A tryptophan near the start of a target helix is the landmark of this site, and the starting binder gathers aromatic side chains around it. The target is a nucleotidyltransferase domain-containing protein from the TACK group of archaea, and the binder is a helical miniprotein of 91 residues.

Target: MSGPLSKLSGRHRRAIETFLAHVRSALKDVEVYLTGSLARGDWLEDSDVDLIVVSDELGHMPPWERYAFLRRLAPADVAFDIIAYTRAEFECFLAFREWLQNPDPLVRLL

Starting binder: QRRNRKAAVKKVKRELKELKDLLEKAKEKGNPADEELIEILEDAIDMYSDYIDEFESSDDDDDDPSFDTYLIQLEQFLPIIRKIAERIVNQ

Predicted complex (target, then binder):
């Protein structure tokens, strides 16, 4: 086991791996980023899994429906915070990030 | 904490309108270094406004918490956009 998930608790790692497998099955073109405390490394066992998902395949839905769709792909017993962007929305987010002091890391998972 | 979705939507719509006006002022300054950023911010504000309008024009599904989650995310982003726009206008 290598990569960015190796330093997480087993519970967080397994939850993320389950989500990633389901997302790959559901979407052809998708990027997934880990952020928040899990990306910073200052997480606690009960910390949320904070994800950003980028896919134009979700663009036909408004953002709240994208969240509902993606949340069902994640294990119910781990708290997930998911923000879903189209590519254009993600570029806007990245532009906003350049103006933040100490933005949370974005760690690419997929 | 008690949340009133209607009040939150009204507040977000007011902020979006204010940000549109602010970005128009930023555009009038004509600083080439800010041109791409202003377009990105304008597109974002239009997109947020369109999504809010879409939600309001659909049936009122009060039991769908996904929209409330989206509103919370927006409320966190809009102050950042305001700071950027204000910097451009006041430079």
């Amino acid at each position: 086991m290598s990569g960015p998930l190796s330093k997480l608790s087993g519970r967080h790692r397994r939850a993320i791996e389950t989500f990633l497998a389901h997302v790959r099955s559901a979407l052809k073109d998708v990027e997934v980023y880990l952020t928040g405390s899990l990306a910073r490394g200052d997480w606690l066992e009960d910390s949320d899994v904070d994800l950003i998902v980028v896919s134009d395949e979700l663009g036909h839905m408004p953002p709240w429906e994208r969240y509902a769709f993606l949340r069902r792909l994640a294990p119910a017993d781990v708290a997930f915070d998911i923000i879903a962007y189209t590519r254009a929305e993600f570029e806007c987010f990245l532009a906003f990030r350049e103006w933040l002091q100490n933005p949370d890391p974005l760690v690419r998972l997929l | 904490q008690r949340r009133n979705r209607k009040a939150a939507v009204k507040k977000v719509k007011r902020e979006l309108k204010e940000l549109k006006d602010l970005l128009e002022k930023a555009k009038e300054k004509g600083n080439p270094a800010d041109e791409e950023l202003i377009e990105i911010l304008e597109d974002a504000i239009d997109m947020y406004s369109d999504y809010i309008d879409e939600f309001e024009s659909s049936d009122d599904d009060d039991d769908d918490p996904s929209f409330d989650t989206y509103l919370i995310q927006l409320e966190q982003f809009l102050p950042i956009i305001r700071k950027i726009a204000e910097r451009i206008v006041n430079q």

That landmark is target Trp64. Another stretch of the site presents target Phe93, Phe96 and Trp99. Residues belong to the binder unless marked as the target's, and each variant is made from, and compared with, the best design so far. All structures and binding outcomes here come from computation, not from measurement.

## Variant 1

What follows from swapping methionine 47 to isoleucine and phenylalanine 55 to glutamate?

Result: Predicted binding is far weaker. In helix 2, Met47 originally rests against target Glu89 and Phe55 against target Trp64. The variant cannot be placed reliably. Trading an aromatic neighbor of the tryptophan for a charge is plausibly costly, but neither swap is isolated.

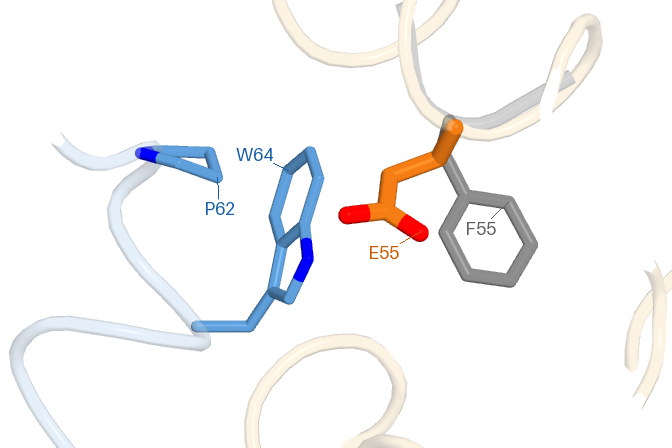
Phenylalanine 55 to glutamate, overlaid on the earlier pose near target Pro62 and Trp64, with the old side chain gray, the new one orange and target residues blue. Each close-up shows one of several predicted models, with close polar atoms joined by dashes; the text counts only contacts that most of the models share.

## Variant 2

How does isoleucine 40 to arginine fare?

Result: The swap is computed to be highly unfavorable. Ile40, in helix 2, lies against target Ala95, and with arginine no dependable binding arrangement emerges. A long, charged side chain probably suits this small nonpolar spot poorly.

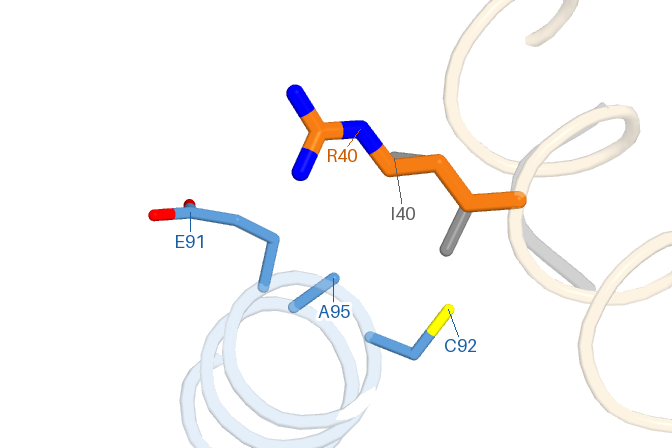
Isoleucine 40 to arginine, overlaid on the earlier pose beside target Glu91, Cys92 and Ala95.

## Variant 3

What about glutamine 73 to asparagine with isoleucine 80 to tryptophan, both in helix 3?

Result: The pair is predicted to impair binding severely. Gln73 starts against target Ile83 and Ile80 against target Leu100; the new contacts are uncertain. Either lost reach at 73 or added bulk at 80 could be responsible.

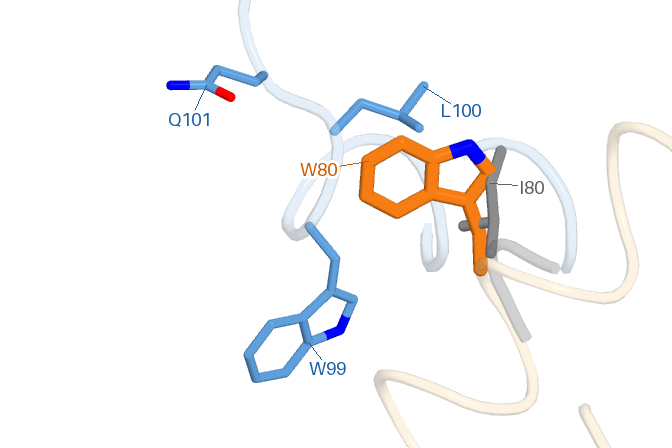
Isoleucine 80 to tryptophan, with target Trp99, Leu100 and Gln101.

## Variant 4

What happens with serine 66 to lysine and phenylalanine 67 to glycine?

Result: Predicted binding is much weaker. Both original residues touch target Trp64, and Ser66 hydrogen-bonds to its backbone. The variant has no trustworthy pose. Glycine removes an aromatic ring and may loosen helix 3, while lysine may crowd the site.

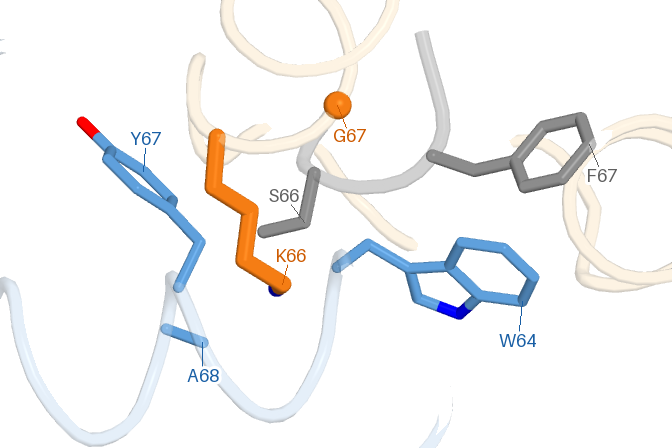
Serine 66 to lysine and phenylalanine 67 to glycine, with target Trp64, Tyr67 and Ala68.

## Variant 5

How do glutamate 54 to glutamine and serine 66 to proline affect the design?

Result: Together they are computed to be unfavorable. Residue 54 only grazes target Pro62 either way. Pro66 meets target Trp64 and Ala68 but lacks serine's hydrogen bond, making it the likelier, though unproven, cause.

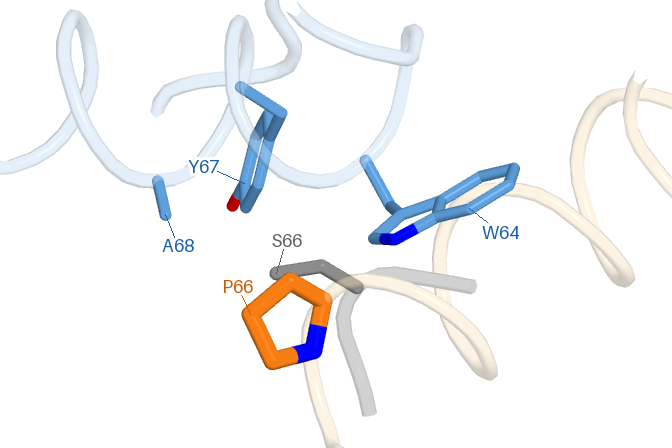
Serine 66 to proline, with target Trp64, Tyr67 and Ala68.

## Variant 6

What comes of methionine 47 to glutamate plus phenylalanine 67 to methionine?

Result: Predicted binding is about the same, so the starting design stays. Glu47 brings a like charge near target Glu89, while Met67 keeps the contact with target Trp64. Tyr51 loses that tryptophan, Glu54 gains it, and Ser66 reaches target Ala68. Gains and losses may cancel.

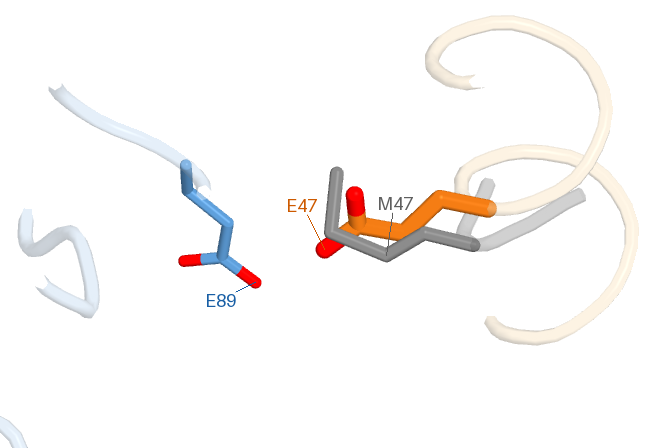
Methionine 47 to glutamate, with target Glu89.

## Variant 7

What does isoleucine 84 to valine do?

Result: It is predicted to improve binding and is carried forward. Both side chains sit against target Phe96 from helix 3, so the contacts do not explain the gain. Valine, one carbon smaller, may simply fit more comfortably.

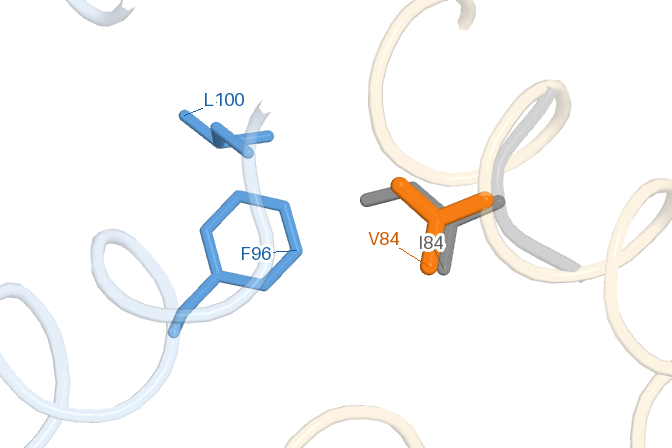
Isoleucine 84 to valine, with the old binder overlaid on the new pose near target Phe96 and Leu100.

## Variant 8

How does the design respond to isoleucine 81 to asparagine?

Result: Predicted binding hardly changes, and Ile81 stays. Either residue only brushes target Phe96, which probably explains why a polar side chain is tolerated here.

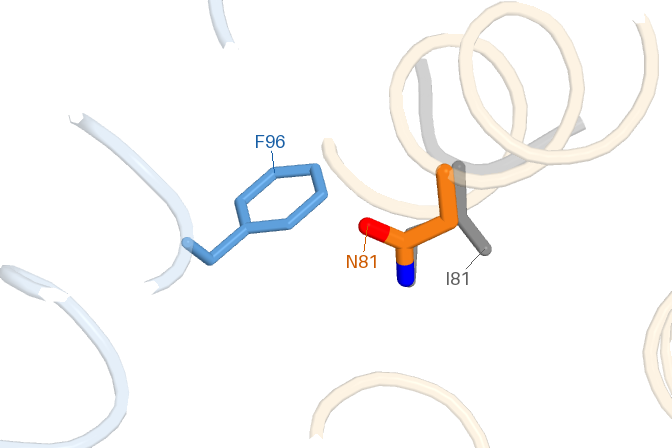
Isoleucine 81 to asparagine, with target Phe96.

## Variant 9

What follows from leucine 37 to isoleucine and aspartate 64 to leucine?

Result: Predicted binding is far stronger, and both swaps are kept. In helix 2, Leu37 touches target Trp99, whereas Ile37 spans target Phe96 and Trp99. Binder residue 64 has no lasting target contact in either form. Elsewhere, Val84 gains target Trp99 and Ser66 regains its backbone bond to target Trp64, while Tyr51 loses a hydrogen bond to target Glu89. Better aromatic packing is a plausible reason, but the credit cannot be divided between the swaps.

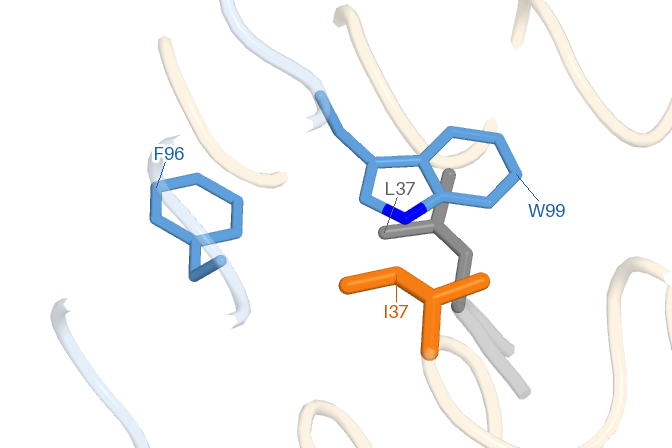
Leucine 37 to isoleucine, with target Phe96 and Trp99.

## Variant 10

What does valine 84 to isoleucine do in this setting?

Result: The reversal is computed to be unfavorable. Ile84 keeps target Phe96 but loses target Trp99. Although Ile40 gains target Ala95 and Phe96, that phenylalanine parts from Ile37, Ile80 and Ile81. The extra carbon seems to disturb its neighbors' packing.

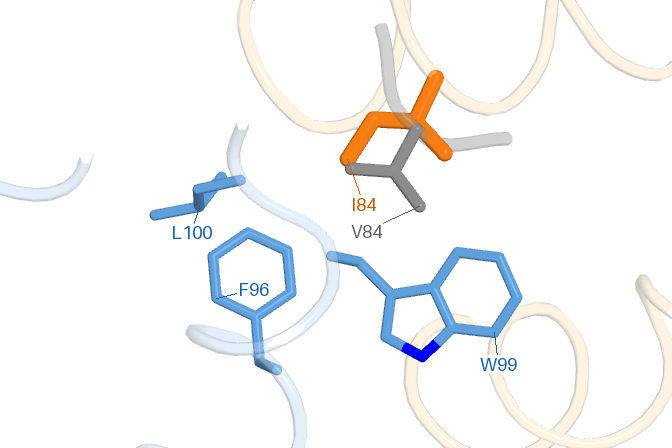
Valine 84 to isoleucine, with target Phe96, Trp99 and Leu100.

## Variant 11

What if proline 65 to glutamate accompanies valine 84 to isoleucine?

Result: The combination is predicted to impair binding. Neither residue at 65 steadily engages the target. Ile84 retains target Phe96 and Trp99 this time, but Ser66 loses its backbone bond to target Trp64. The contacts differ from the previous variant's, yet the outcome again fits a preference for valine.

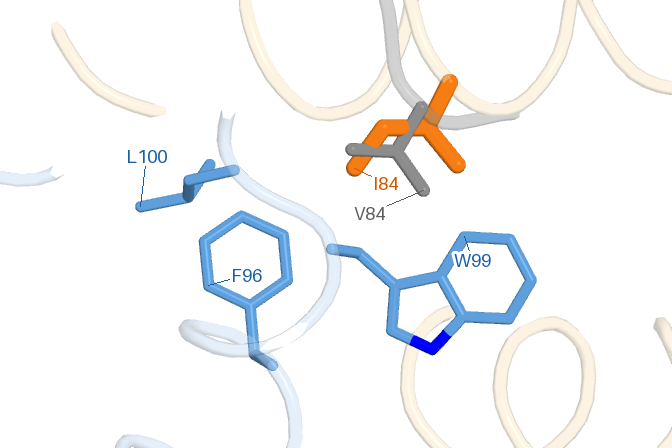
Valine 84 to isoleucine, beside target Phe96, Trp99 and Leu100.

## Variant 12

How does glutamine 73 to asparagine fare alone?

Result: Predicted binding is far weaker. In the best design so far, Gln73 hydrogen-bonds to target Asp81 and to the backbone of target Ile82. Asn73 keeps only the aspartate bond, apparently because its amide cannot reach that backbone. This swap may also account for much of the loss in variant 3.

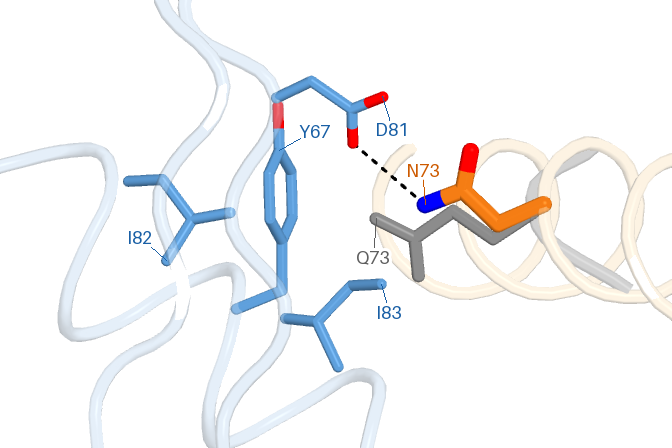
Glutamine 73 to asparagine, with target Tyr67, Asp81, Ile82 and Ile83.

## Variant 13

What is the effect of isoleucine 40 to lysine?

Result: It is computed to be unfavorable. Ile40 only skims target Cys92 and Ala95, while Lys40 presses against both. As with arginine, placing charge on a largely nonpolar surface probably costs more than any added contact returns.

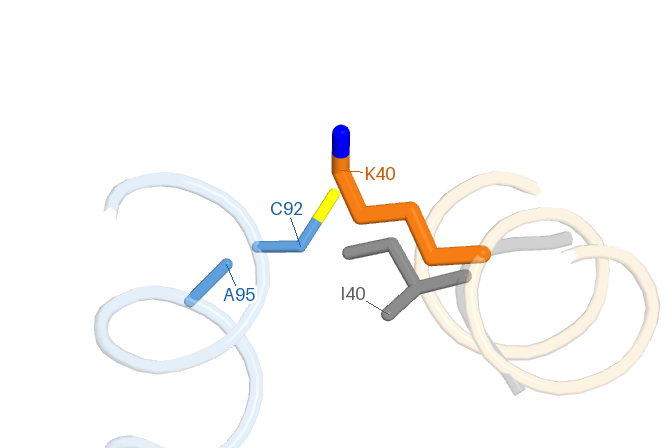
Isoleucine 40 to lysine, with target Cys92 and Ala95.

## Variant 14

What happens with threonine 69 to lysine, in helix 3?

Result: Predicted binding is essentially unchanged, and Thr69 stays. Lysine keeps threonine's contact with target Tyr67 and adds a salt bridge to target Asp81. Asp63 also meets target Trp64, while Ser66 loses its bond there. The bridge may only repay the cost of stripping water from the charges.

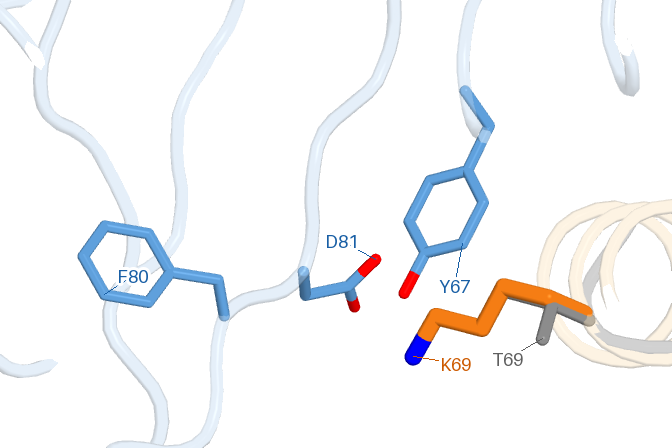
Threonine 69 to lysine, with target Tyr67, Phe80 and Asp81.

## Variant 15

How does isoleucine 37 to glutamate turn out?

Result: It is predicted to impair binding greatly. Ile37 lies across target Phe96 and Trp99, whereas the glutamate variant finds no reliable placement. A carboxylate is presumably a poor partner for these nonpolar ring faces.

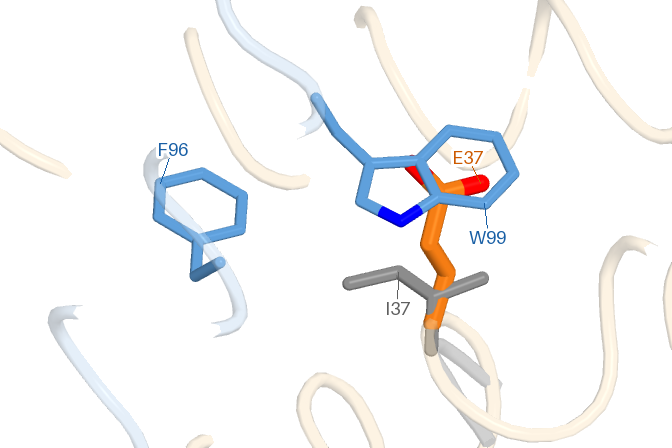
Isoleucine 37 to glutamate, overlaid on the earlier pose beside target Phe96 and Trp99.

## Variant 16

What comes of aspartate 63 to tyrosine with isoleucine 80 to methionine?

Result: Predicted binding is stronger, and both swaps are carried forward. Asp63, in a loop, has no consistent target partner, but Tyr63 lies against target Trp64, Glu65 and Ala68. Flexible Met80 keeps isoleucine's contact with target Phe96 and extends to target Leu100. Glu54 also gains target Trp64. Either swap, or both, may help by covering more surface.

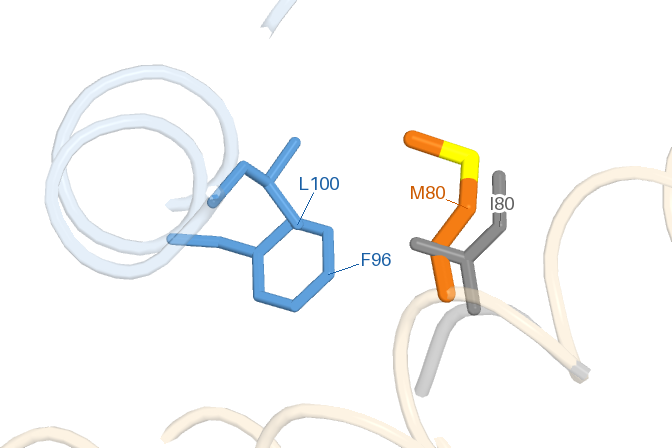
Isoleucine 80 to methionine, with target Phe96 and Leu100.

## Variant 17

What does tyrosine 51 to isoleucine do?

Result: The swap is computed to be strongly unfavorable. From helix 2, Tyr51 covers target Pro62, Pro63 and Trp64, while Ile51 misses the first proline. Aromatic rings stack well on prolines, and a shorter, branched side chain probably cannot substitute.

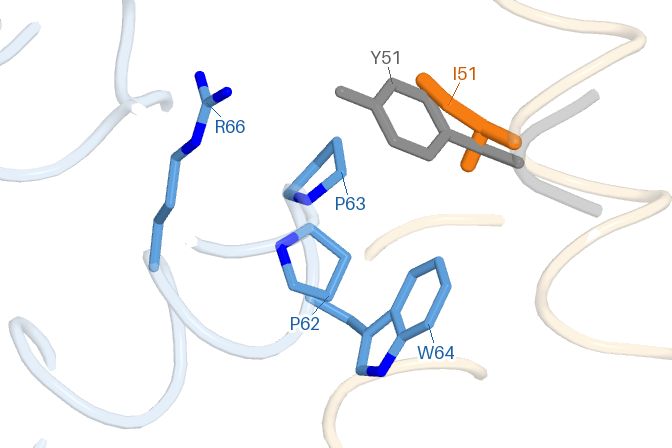
Tyrosine 51 to isoleucine, with target Pro62, Pro63, Trp64 and Arg66.

## Variant 18

How does threonine 69 to lysine fare alongside Tyr63 and Met80?

Result: Predicted binding again stays about level, and threonine remains. Lys69 retains target Tyr67 and forms the salt bridge to target Asp81, now with no contact lost elsewhere. This suggests the bridge offers little net benefit.

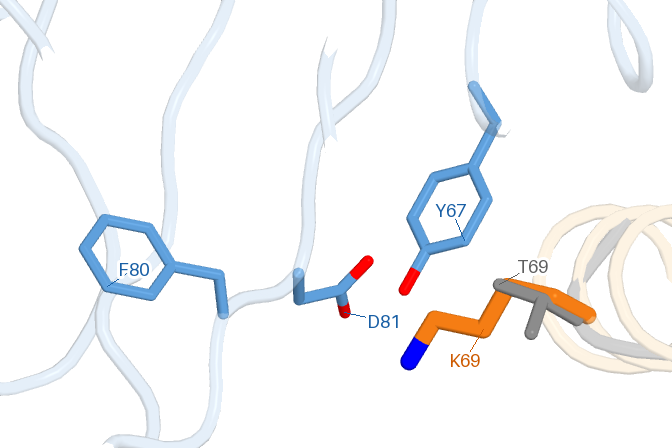
Threonine 69 to lysine, beside target Tyr67, Phe80 and Asp81.

## The best design and its lessons

Variant 16 is the best overall, with far stronger predicted binding than the start. It carries leucine 37 to isoleucine, aspartate 63 to tyrosine, aspartate 64 to leucine, isoleucine 80 to methionine and isoleucine 84 to valine.

Final binder: QRRNRKAAVKKVKRELKELKDLLEKAKEKGNPADEEIIEILEDAIDMYSDYIDEFESSDDDDYLPSFDTYLIQLEQFLPMIRKVAERIVNQ

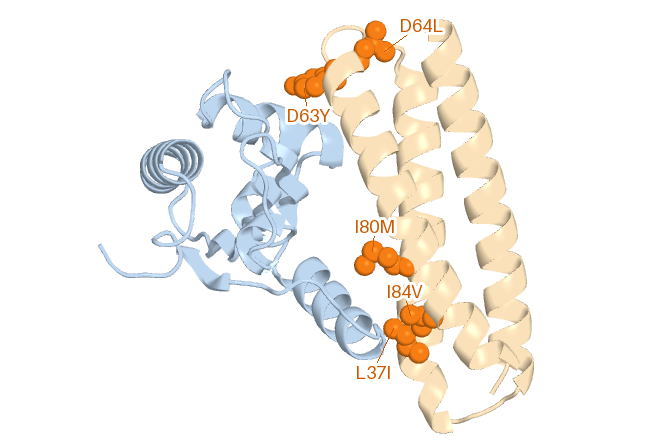
The whole final complex, with the target pale blue, the binder pale orange and side chains that differ from the start as orange spheres.

Around target Pro62, Pro63 and Trp64, the predictions favor broad aromatic cover. Tyr51 has the clearest support, joined by Phe55, Tyr63, Phe67 and Tyr70, with small, polar Ser66 bonding to the target backbone. Methionine appears tolerable at 67. At the target strand bearing Asp81 and Ile82, they favor an amide with glutamine's reach at binder position 73.

Around target Phe96, Trp99 and Leu100, they favor closely fitted nonpolar side chains: Ile37, Met80 and the compact Val84, with Leu41 and Phe77 alongside. The gains with Ile37, Tyr63, Leu64 and Met80 come only from paired swaps.

The predictions argue against glutamate at 37, positive charge at 40, losing the ring at 51, shortening 73 and enlarging 84. Paired swaps also cast doubt on glutamate at 55, lysine or proline at 66 and glycine at 67. A salt bridge from position 69 brings no clear predicted gain.